# Fitting a helical minibinder to the repressor AseR

The site on AseR, a bacterial HTH-type transcriptional repressor, poses a mixed chemical problem. Its helices present leucines and phenylalanines next to acidic and basic side chains, so a binder has to cover a greasy surface without stranding nearby charges away from water.

The target sequence, possibly one domain of the protein, was: MKELSSIFKALSDETRLRIVKLLENGELCVCHIVAAVDMSQSRISFHLKILKDAGLVKDRREGRWMRYRLNESDLFKRLLFLSIAERVKNEEMAGDRERLEAFIASRPQEFAGLAAACCSRVRRKTVPGFMFQVSTVRLK

The starting binder, with 66 residues and three helices, was: SRERRRLMKRLEEQGLYEPIAKAAAEVARETKDPKAAEFLAAFLEFMRETRAEYLRMKAAGLNPEQ

Backbone model:
């Protein structure tokens, strides 16, 4: 009961719902989330900590950067995330989707030193060849 | 969707629908944050609709995972 209350409170914020929706297709580096939501990294990190403390996301270190994914460890969380994915309209996410796609498109592999400082292996684990993440499946 | 119905089937089989729906309703009644209340109402509606669809398909002998 108290755990469920914490989870529902953590999801009772427009920015955190947008973050969850962005993660629906797989893991993202913090830089992707920052670019998509168009907020400072400190604000995004604050929201990610709230989601992590509620058990809704997992993080892992990859080099110097943190990557985040939904915590789908039980049936309740899986259903909860699906409800968010269906409830948050794709048109409400259009700006986020456009910014994420532009960010990914602007990161040619030749910038691995500087541009990859945020994400060294963009989307290989999440989608085949990156396009599935936001462009092929669409965040409709 | 198929995943939605599959999850609801498993949720029903484990007896978890009512505890989850009850907990969400309780938080919705107690919260003073309008955004929290809106989210929880939408979640409860999603749960109710998904369960109704699952039960309807089950009663008709259809595969709810389709």
């Amino acid at each position: 009961m108290k755990e469920l209350s914490s989870i529902f409170k953590a999801l009772s914020d427009e920015t955190r719902l947008r973050i969850v929706k962005l993660l629906e297709n797989g893991e993202l580096c913090v830089c992707h989330i920052v670019a998509a939501v168009d907020m400072s990294q400190s604000r995004i990190s604050f929201h990610l900590k709230i989601l992590k403390d509620a058990g809704l996301v997992k993080d892992r270190r990859e080099g110097r950067w943190m990557r985040y994914r939904l915590n789908e460890s039980d049936l309740f969380k899986r259903l909860l995330f699906l409800s968010i994915a269906e409830r948050v309209k794709n048109e409400e996410m259009a700006g986020d989707r456009e910014r994420l796609e532009a960010f990914i498109a602007s990161r040619p592999q030749e910038f691995a030193g500087l541009a990859a400082a945020c994400c060294s292996r963009v989307r290989r684990k999440t989608v085949p060849g990156f396009m599935f993440q936001v462009s092929t499946v669409r965040l409709k | 969707s198929r995943e939605r119905r599959r999850l609801m089937k498993r949720l029903e089989e484990q007896g978890l629908y009512e505890p989850i729906a009850k907990a969400a309703a309780e938080v919705a009644r107690e919260t003073k944050d309008p955004k929290a209340a809106e989210f929880l109402a939408a979640f409860l509606e999603f749960m109710r609709e998904t369960r109704a669809e699952y039960l309807r398909m089950k009663a008709a002998g259809l595969n709810p995972e389709q």

Every structure and every verdict on binding here was computed, not measured. In each round, a script made one or more swaps in the parent sequence, the best design up to that point. Target residues are marked as such, and all others belong to the binder.

## Round 1: R4M

With R4M, computed binding went up. In helix 1, Arg4 had rested against target Leu82 and formed a salt bridge with target Glu86. Met4 only grazed those residues and target Leu79, but Ile20 gained contact with target Leu4 and Phe8. Better nonpolar packing elsewhere may have outweighed the lost charge pairing. R4M entered the parent sequence.

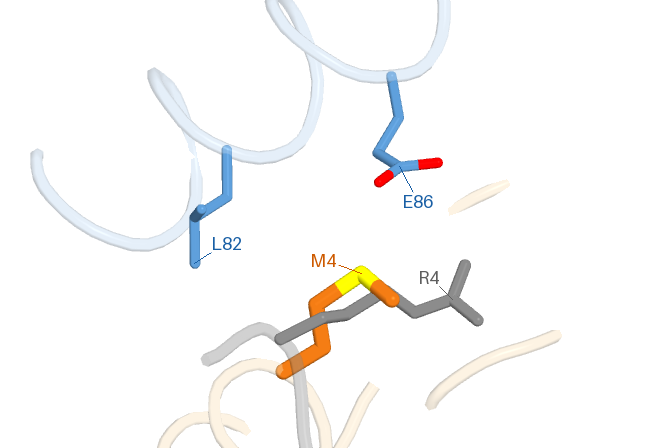
R4M beside target Leu82 and Glu86, with the old side chain gray, the new one orange and target residues blue. Throughout, dashed lines are the polar contacts of just the one model drawn; only those that persist from model to model count as bonds in the text.

## Round 2: M8R/P19V/E49V

M8R/P19V/E49V ranked far worse, and the binder could not be placed reliably. Met8 and Pro19 had lightly touched target Leu79 and Leu4, respectively, while Glu49 had paired with target Arg87. A new charge beside a leucine or the loss of that salt bridge could have been responsible.

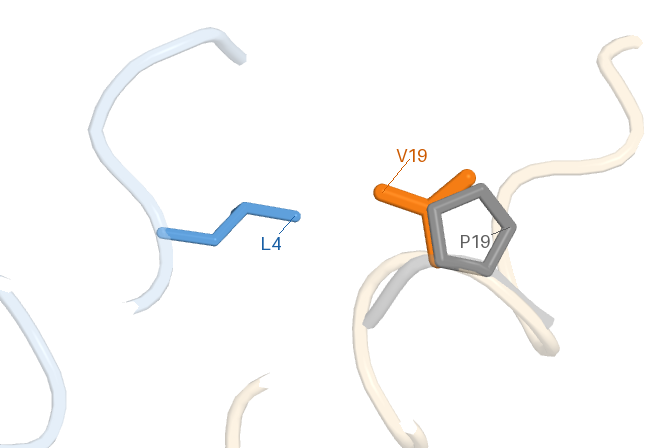
P19V near target Leu4, with the variant laid onto the earlier pose.

## Round 3: F39I

F39I sharply reduced predicted binding. From helix 3, Phe39 had reached target Leu11, Leu17 and Ile84, whereas isoleucine met target Leu17, Arg87 and Val88. Both side chains are hydrophobic, so the ring's size and shape probably mattered.

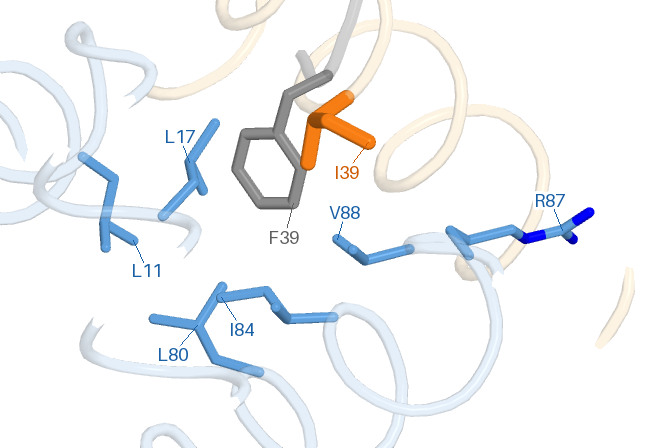
F39I among target Leu11, Leu17, Leu80, Ile84, Arg87 and Val88.

## Round 4: R10A/A36L/A42T

After R10A/A36L/A42T, the modelled interface deteriorated. Positions 10 and 42 kept their respective partners, target Leu75 and Arg87. Leu36 extended beyond alanine's partner, target Ser12, to target Phe8 and Lys9, while Ile20 and Ala23 lost target Phe8. The added bulk may have displaced helix 2, although no swap was isolated here.

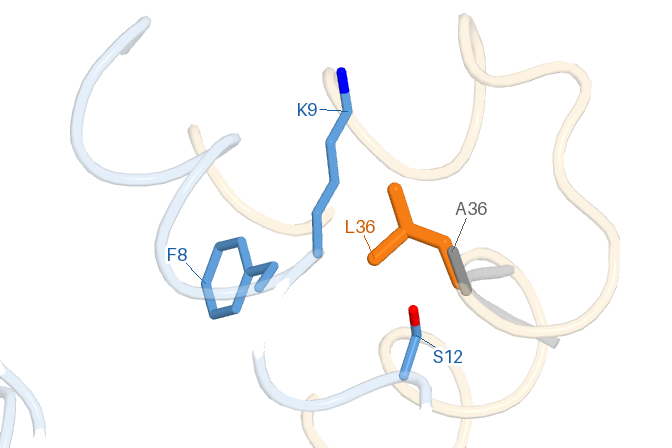
A36L beside target Phe8, Lys9 and Ser12, with the old binder laid onto the new pose.

## Round 5: R6H/R10Q/D33P

R6H/R10Q/D33P left predicted binding essentially unchanged. The swaps removed positive charges near target Arg78 and a negative loop charge near target Asp13, and Gln10 still lay against target Leu75. Relieving like-charge repulsion often helps, but it brought no net gain here, and the parent sequence stayed.

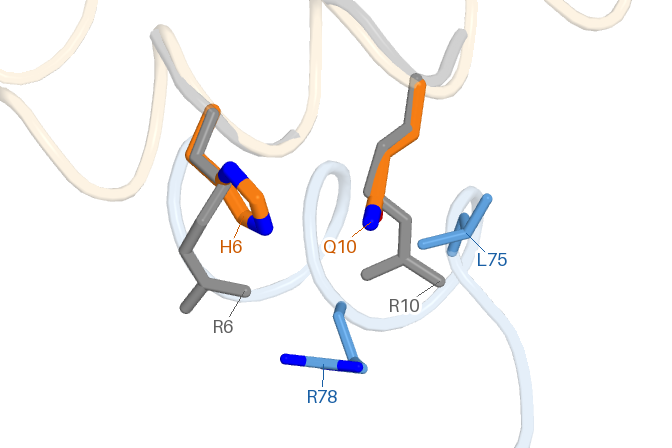
R10Q and R6H near target Leu75 and Arg78.

## Round 6: L16V/A23S/A24K

With L16V/A23S/A24K, computed binding went down steeply, leaving no dependable pose. Within helix 2, Leu16 had made no lasting contact, but both alanines had sat against target Phe8. Larger, polar side chains may have fitted poorly against that ring.

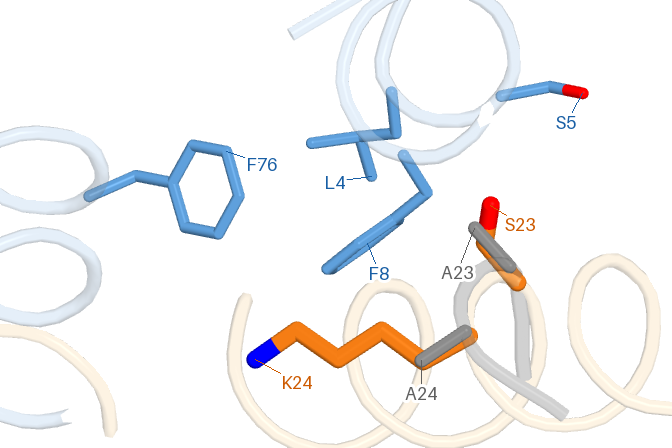
A23S and A24K near target Leu4, Ser5, Phe8 and Phe76, with the variant laid onto the earlier pose.

## Round 7: M8L/P19E/L55K

M8L/P19E/L55K improved the modelled interface. Leu8 settled against target Leu79, which methionine had only brushed, and Met4 gained packing with target Leu79, Ser83 and Glu86. Position 19 still skimmed target Leu4, and position 55 remained off the interface. Snugger helix 1 packing plausibly offset the lost salt bridge between Glu49 and target Arg87, but no single swap could be credited. All three were carried forward.

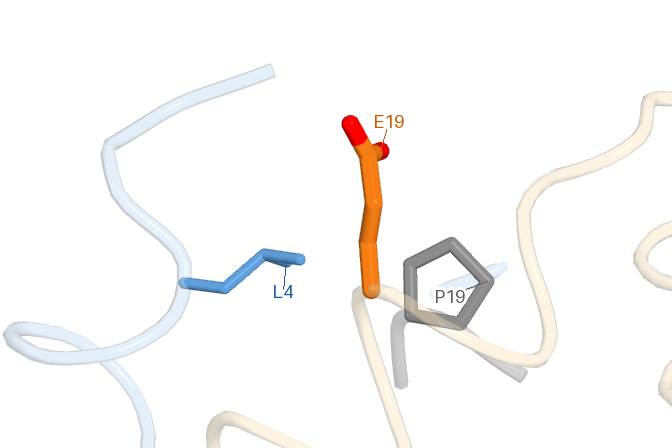
P19E beside target Leu4.

## Round 8: L16E/D33S/N63F

L16E/D33S/N63F ranked far worse. In the updated parent sequence, Asp33 lay against target Asp13 and Glu14 despite their like charges, hydrogen bonding to the latter's backbone. Ser33 made only glancing contact, so a loop anchor may have been lost. Positions 16 and 63 had no steady target partners before or after, but could have affected the binder's fold.

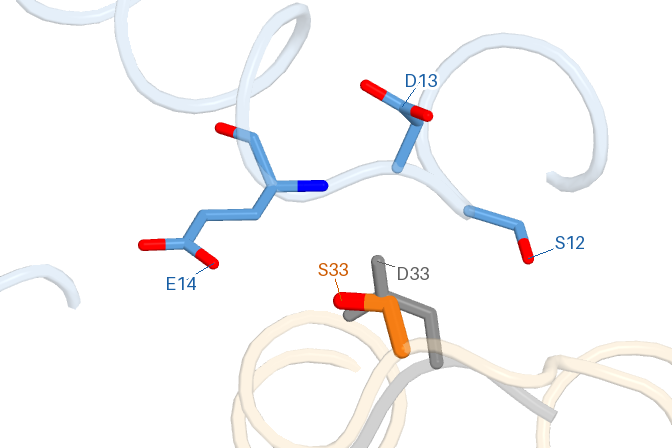
D33S near target Ser12, Asp13 and Glu14.

## Round 9: A23S/D33Y/F46L

Under A23S/D33Y/F46L, predicted binding was greatly reduced. Ser23 traded contact with target Leu4 for a hydrogen bond to the backbone of target Ser5. Tyr33 lost the loop's bond to target Glu14, and position 46 moved from target Leu79 to target Ser83 and Arg87. The new contacts apparently did not repay the losses.

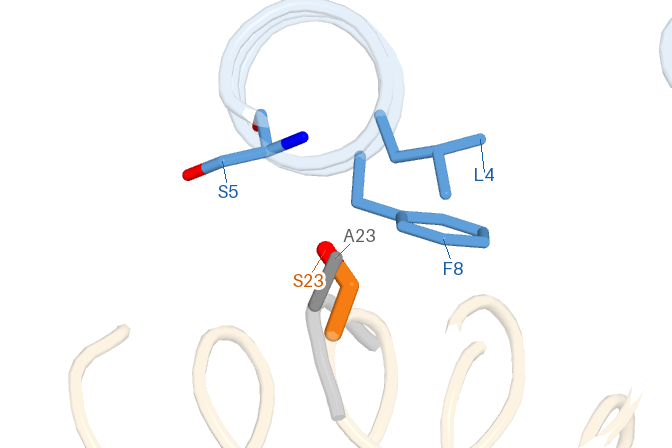
A23S beside target Leu4, Ser5 and Phe8.

## Round 10: R10E/L11R/D33N

R10E/L11R/D33N sent computed binding far down, and no trustworthy placement emerged. Arg10 had leaned on target Leu75, and Leu11 had covered target Leu75 and Phe76. Arginine on that greasy patch was a plausible cause, though the charge reversal at position 10 and the altered loop could also have contributed.

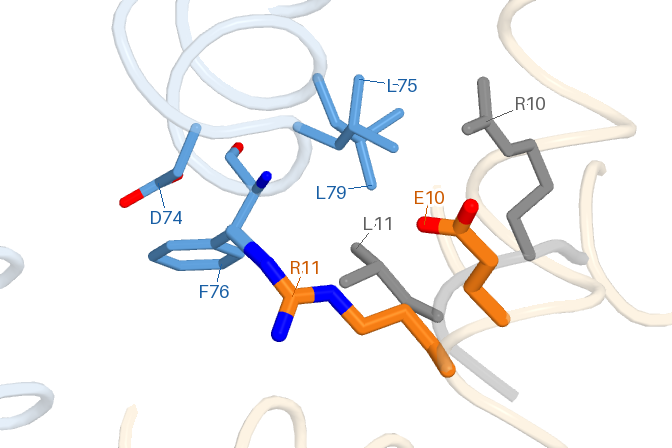
L11R and R10E near target Asp74, Leu75, Phe76 and Leu79.

## Round 11: A24P/K35I/F39Y

With A24P/K35I/F39Y, the modelled interface deteriorated badly. Pro24 still met target Phe8, but proline tends to distort helices. Ile35 gave up lysine's salt bridge to target Glu92. Tyr39 gained a hydrogen bond to target Ser83 while losing target Arg87. Each swap thus carried a possible cost.

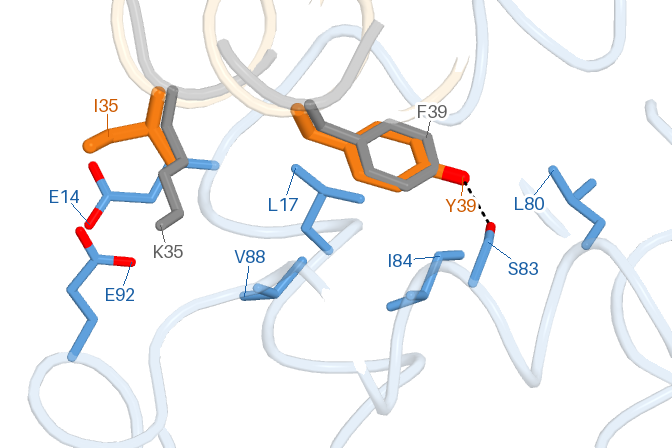
F39Y and K35I among target Glu14, Leu17, Leu80, Ser83, Ile84, Val88 and Glu92.

## Round 12: A24S/A36L/F39L

A24S/A36L/F39L ranked much worse, and the binder shifted. Ser24 left target Phe8, while Leu36 and Leu39 both moved onto it. Position 39 thereby abandoned target Leu17, Ser83, Ile84 and Arg87. Redistributing bulk seems to have spoiled the fit between the surfaces.

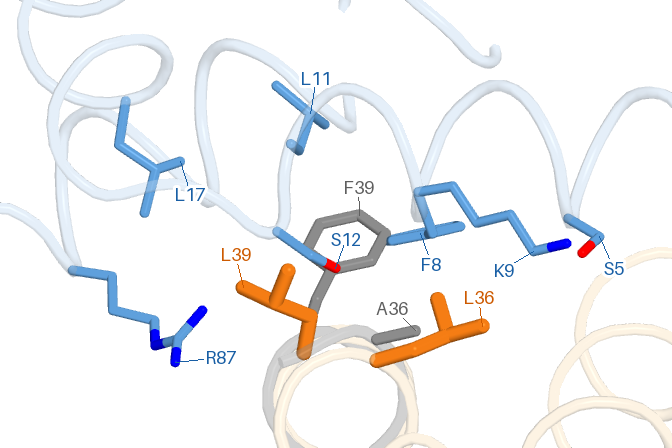
F39L and A36L near target Phe8, Lys9, Leu11, Ser12, Leu17 and Arg87, with the old binder laid onto the new pose.

## Round 13: Q14R

After Q14R, computed binding held about level. At this helix 1 position, arginine lay more fully against target Leu75 than glutamine had. The extra contact apparently added little, and the swap was not kept.

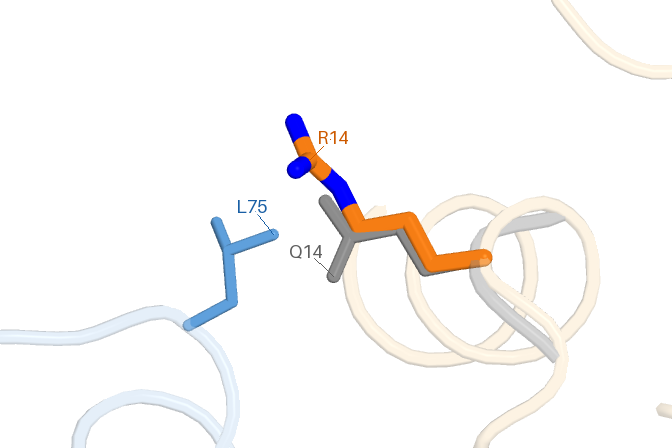
Q14R beside target Leu75.

## Round 14: E19F

E19F reduced predicted binding. Glutamate and phenylalanine alike only skimmed target Leu4 from helix 2, so the contacts did not explain the decline.

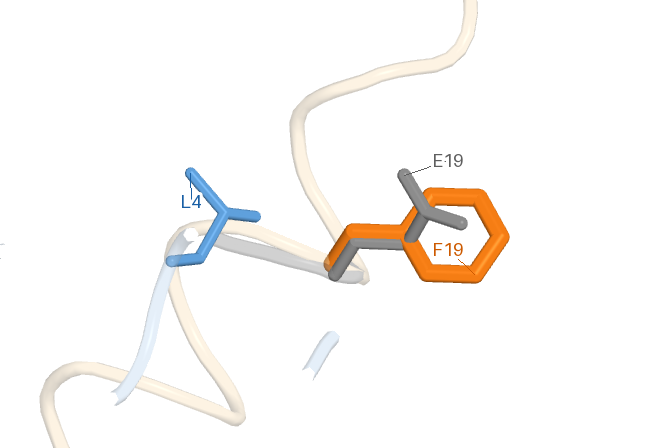
E19F beside target Leu4.

## Round 15: A36L

With A36L alone, computed binding went down sharply. Leucine again reached past target Ser12 to target Phe8 and Lys9. Across the interface, Met4 lost target Leu79 and Ser83, and Leu11 lost target Phe76. Together with rounds 4 and 12, this suggested that leucine acted as a wedge, gaining local contacts at the expense of others.

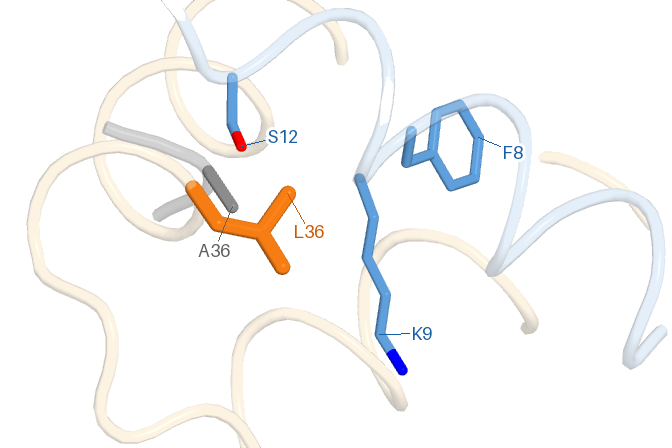
A36L near target Phe8, Lys9 and Ser12, with the old binder laid onto the new pose.

## Round 16: M4W/L11F/F39L

M4W/L11F/F39L made the modelled interface deteriorate severely. Trp4 held none of methionine's contacts, Phe11 lost target Phe76 and merely brushed target Leu75, and Leu39 retained only target Leu17. All three remained hydrophobic, which pointed to mismatched shapes.

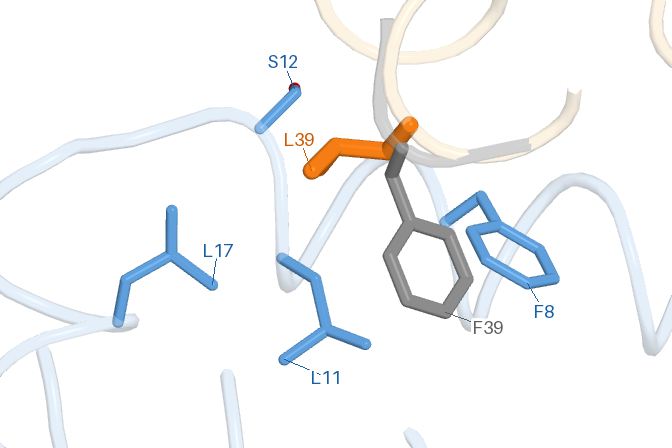
F39L near target Phe8, Leu11, Ser12 and Leu17, with the old binder laid onto the new pose.

## Round 17: L40A

L40A ranked worse. Alanine still reached target Phe8 from helix 3, but Leu8 lost target Leu79 and Ile20 lost target Leu4. Leucine's volume may have helped seat the neighboring helices.

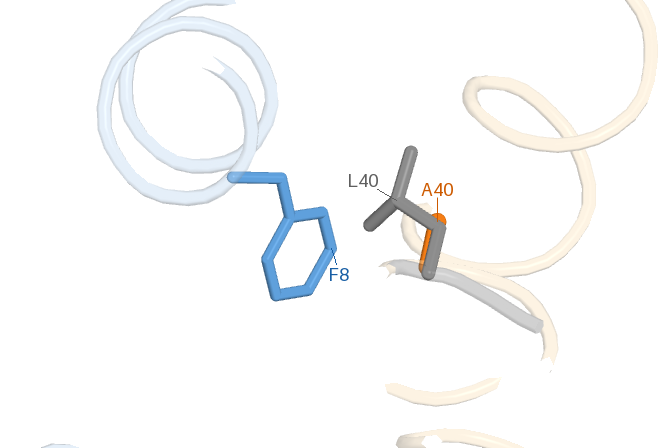
L40A beside target Phe8, with the old binder laid onto the new pose.

## Round 18: S1N/R51K/M57E

With S1N/R51K/M57E, predicted binding was improved. Asn1, like serine, only grazed target Glu86, and positions 51 and 57 in helix 3 stayed off the interface. Thr31 lost its hydrogen bond to target Ser12. These contacts did not account for the gain, but all three swaps joined the parent sequence.

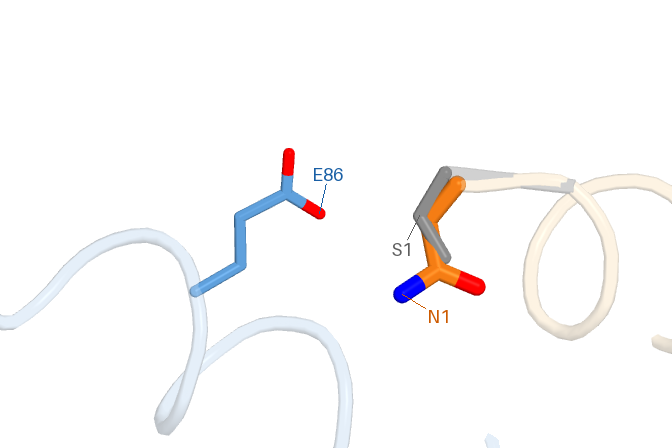
S1N near target Glu86.

## Round 19: R6G/E19S/A24E

R6G/E19S/A24E drove computed binding far down, and the pose moved. Position 6 remained without a steady partner, Ser19 lost the light touch on target Leu4, and Glu24 lost alanine's contact with target Phe8. A carboxylate probably suited that ring poorly, and glycine may have loosened helix 1.

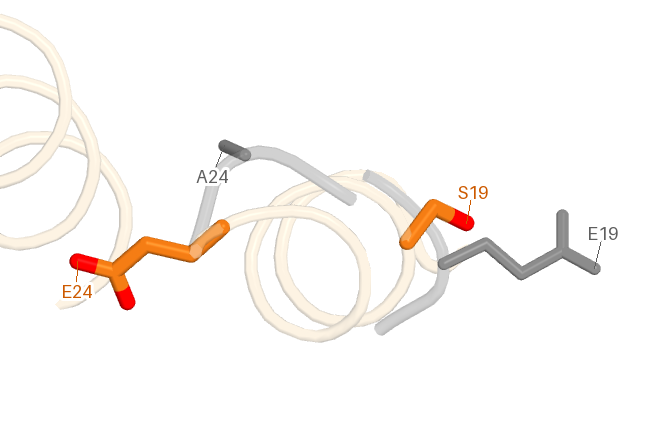
E19S and A24E, with the old binder laid onto the new pose and no target residue close enough to draw.

## The resulting design

The best design came from round 18 and ranked far better than the start, with a confidently predicted interface. It carried R4M, M8L/P19E/L55K and S1N/R51K/M57E.

Its sequence was: NREMRRLLKRLEEQGLYEEIAKAAAEVARETKDPKAAEFLAAFLEFMRETKAEYKREKAAGLNPEQ

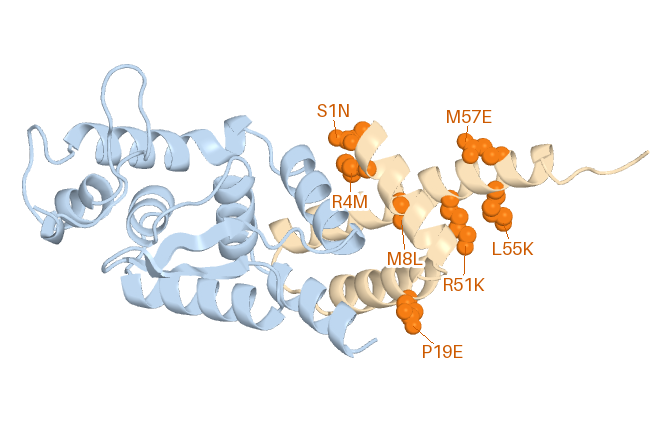
The whole final complex, with the target pale blue, the binder pale orange and side chains that differ from the start as orange spheres.

## What this target wants from a binder

The predictions favored an aliphatic face on helix 1, with Met4, Leu7, Leu8 and Leu11 covering target Leu75, Phe76, Leu79 and Leu82. Around target Phe8, they favored a nonpolar cradle of Ile20, Ala23, Ala24, Val27, Leu40 and Phe43. Single swaps gave the clearest preferences: methionine over arginine at position 4, alanine over leucine at 36, phenylalanine over isoleucine at 39, and leucine over alanine at 40.

Among polar contacts, the best model paired Glu3 with target Arg78, Lys35 with target Glu92, and Asp33 with the backbone of target Glu14. Support for Asp33 was indirect, since it was only replaced in combinations, and proline was tolerated before that hydrogen bond appeared.

The predictions disfavored phenylalanine at the peripheral position 19 and, within combined swaps, charged or polar side chains at positions 8, 11, 23 and 24. Overall, they favored nonpolar side chains sized to their place on the target over simply adding hydrophobic bulk.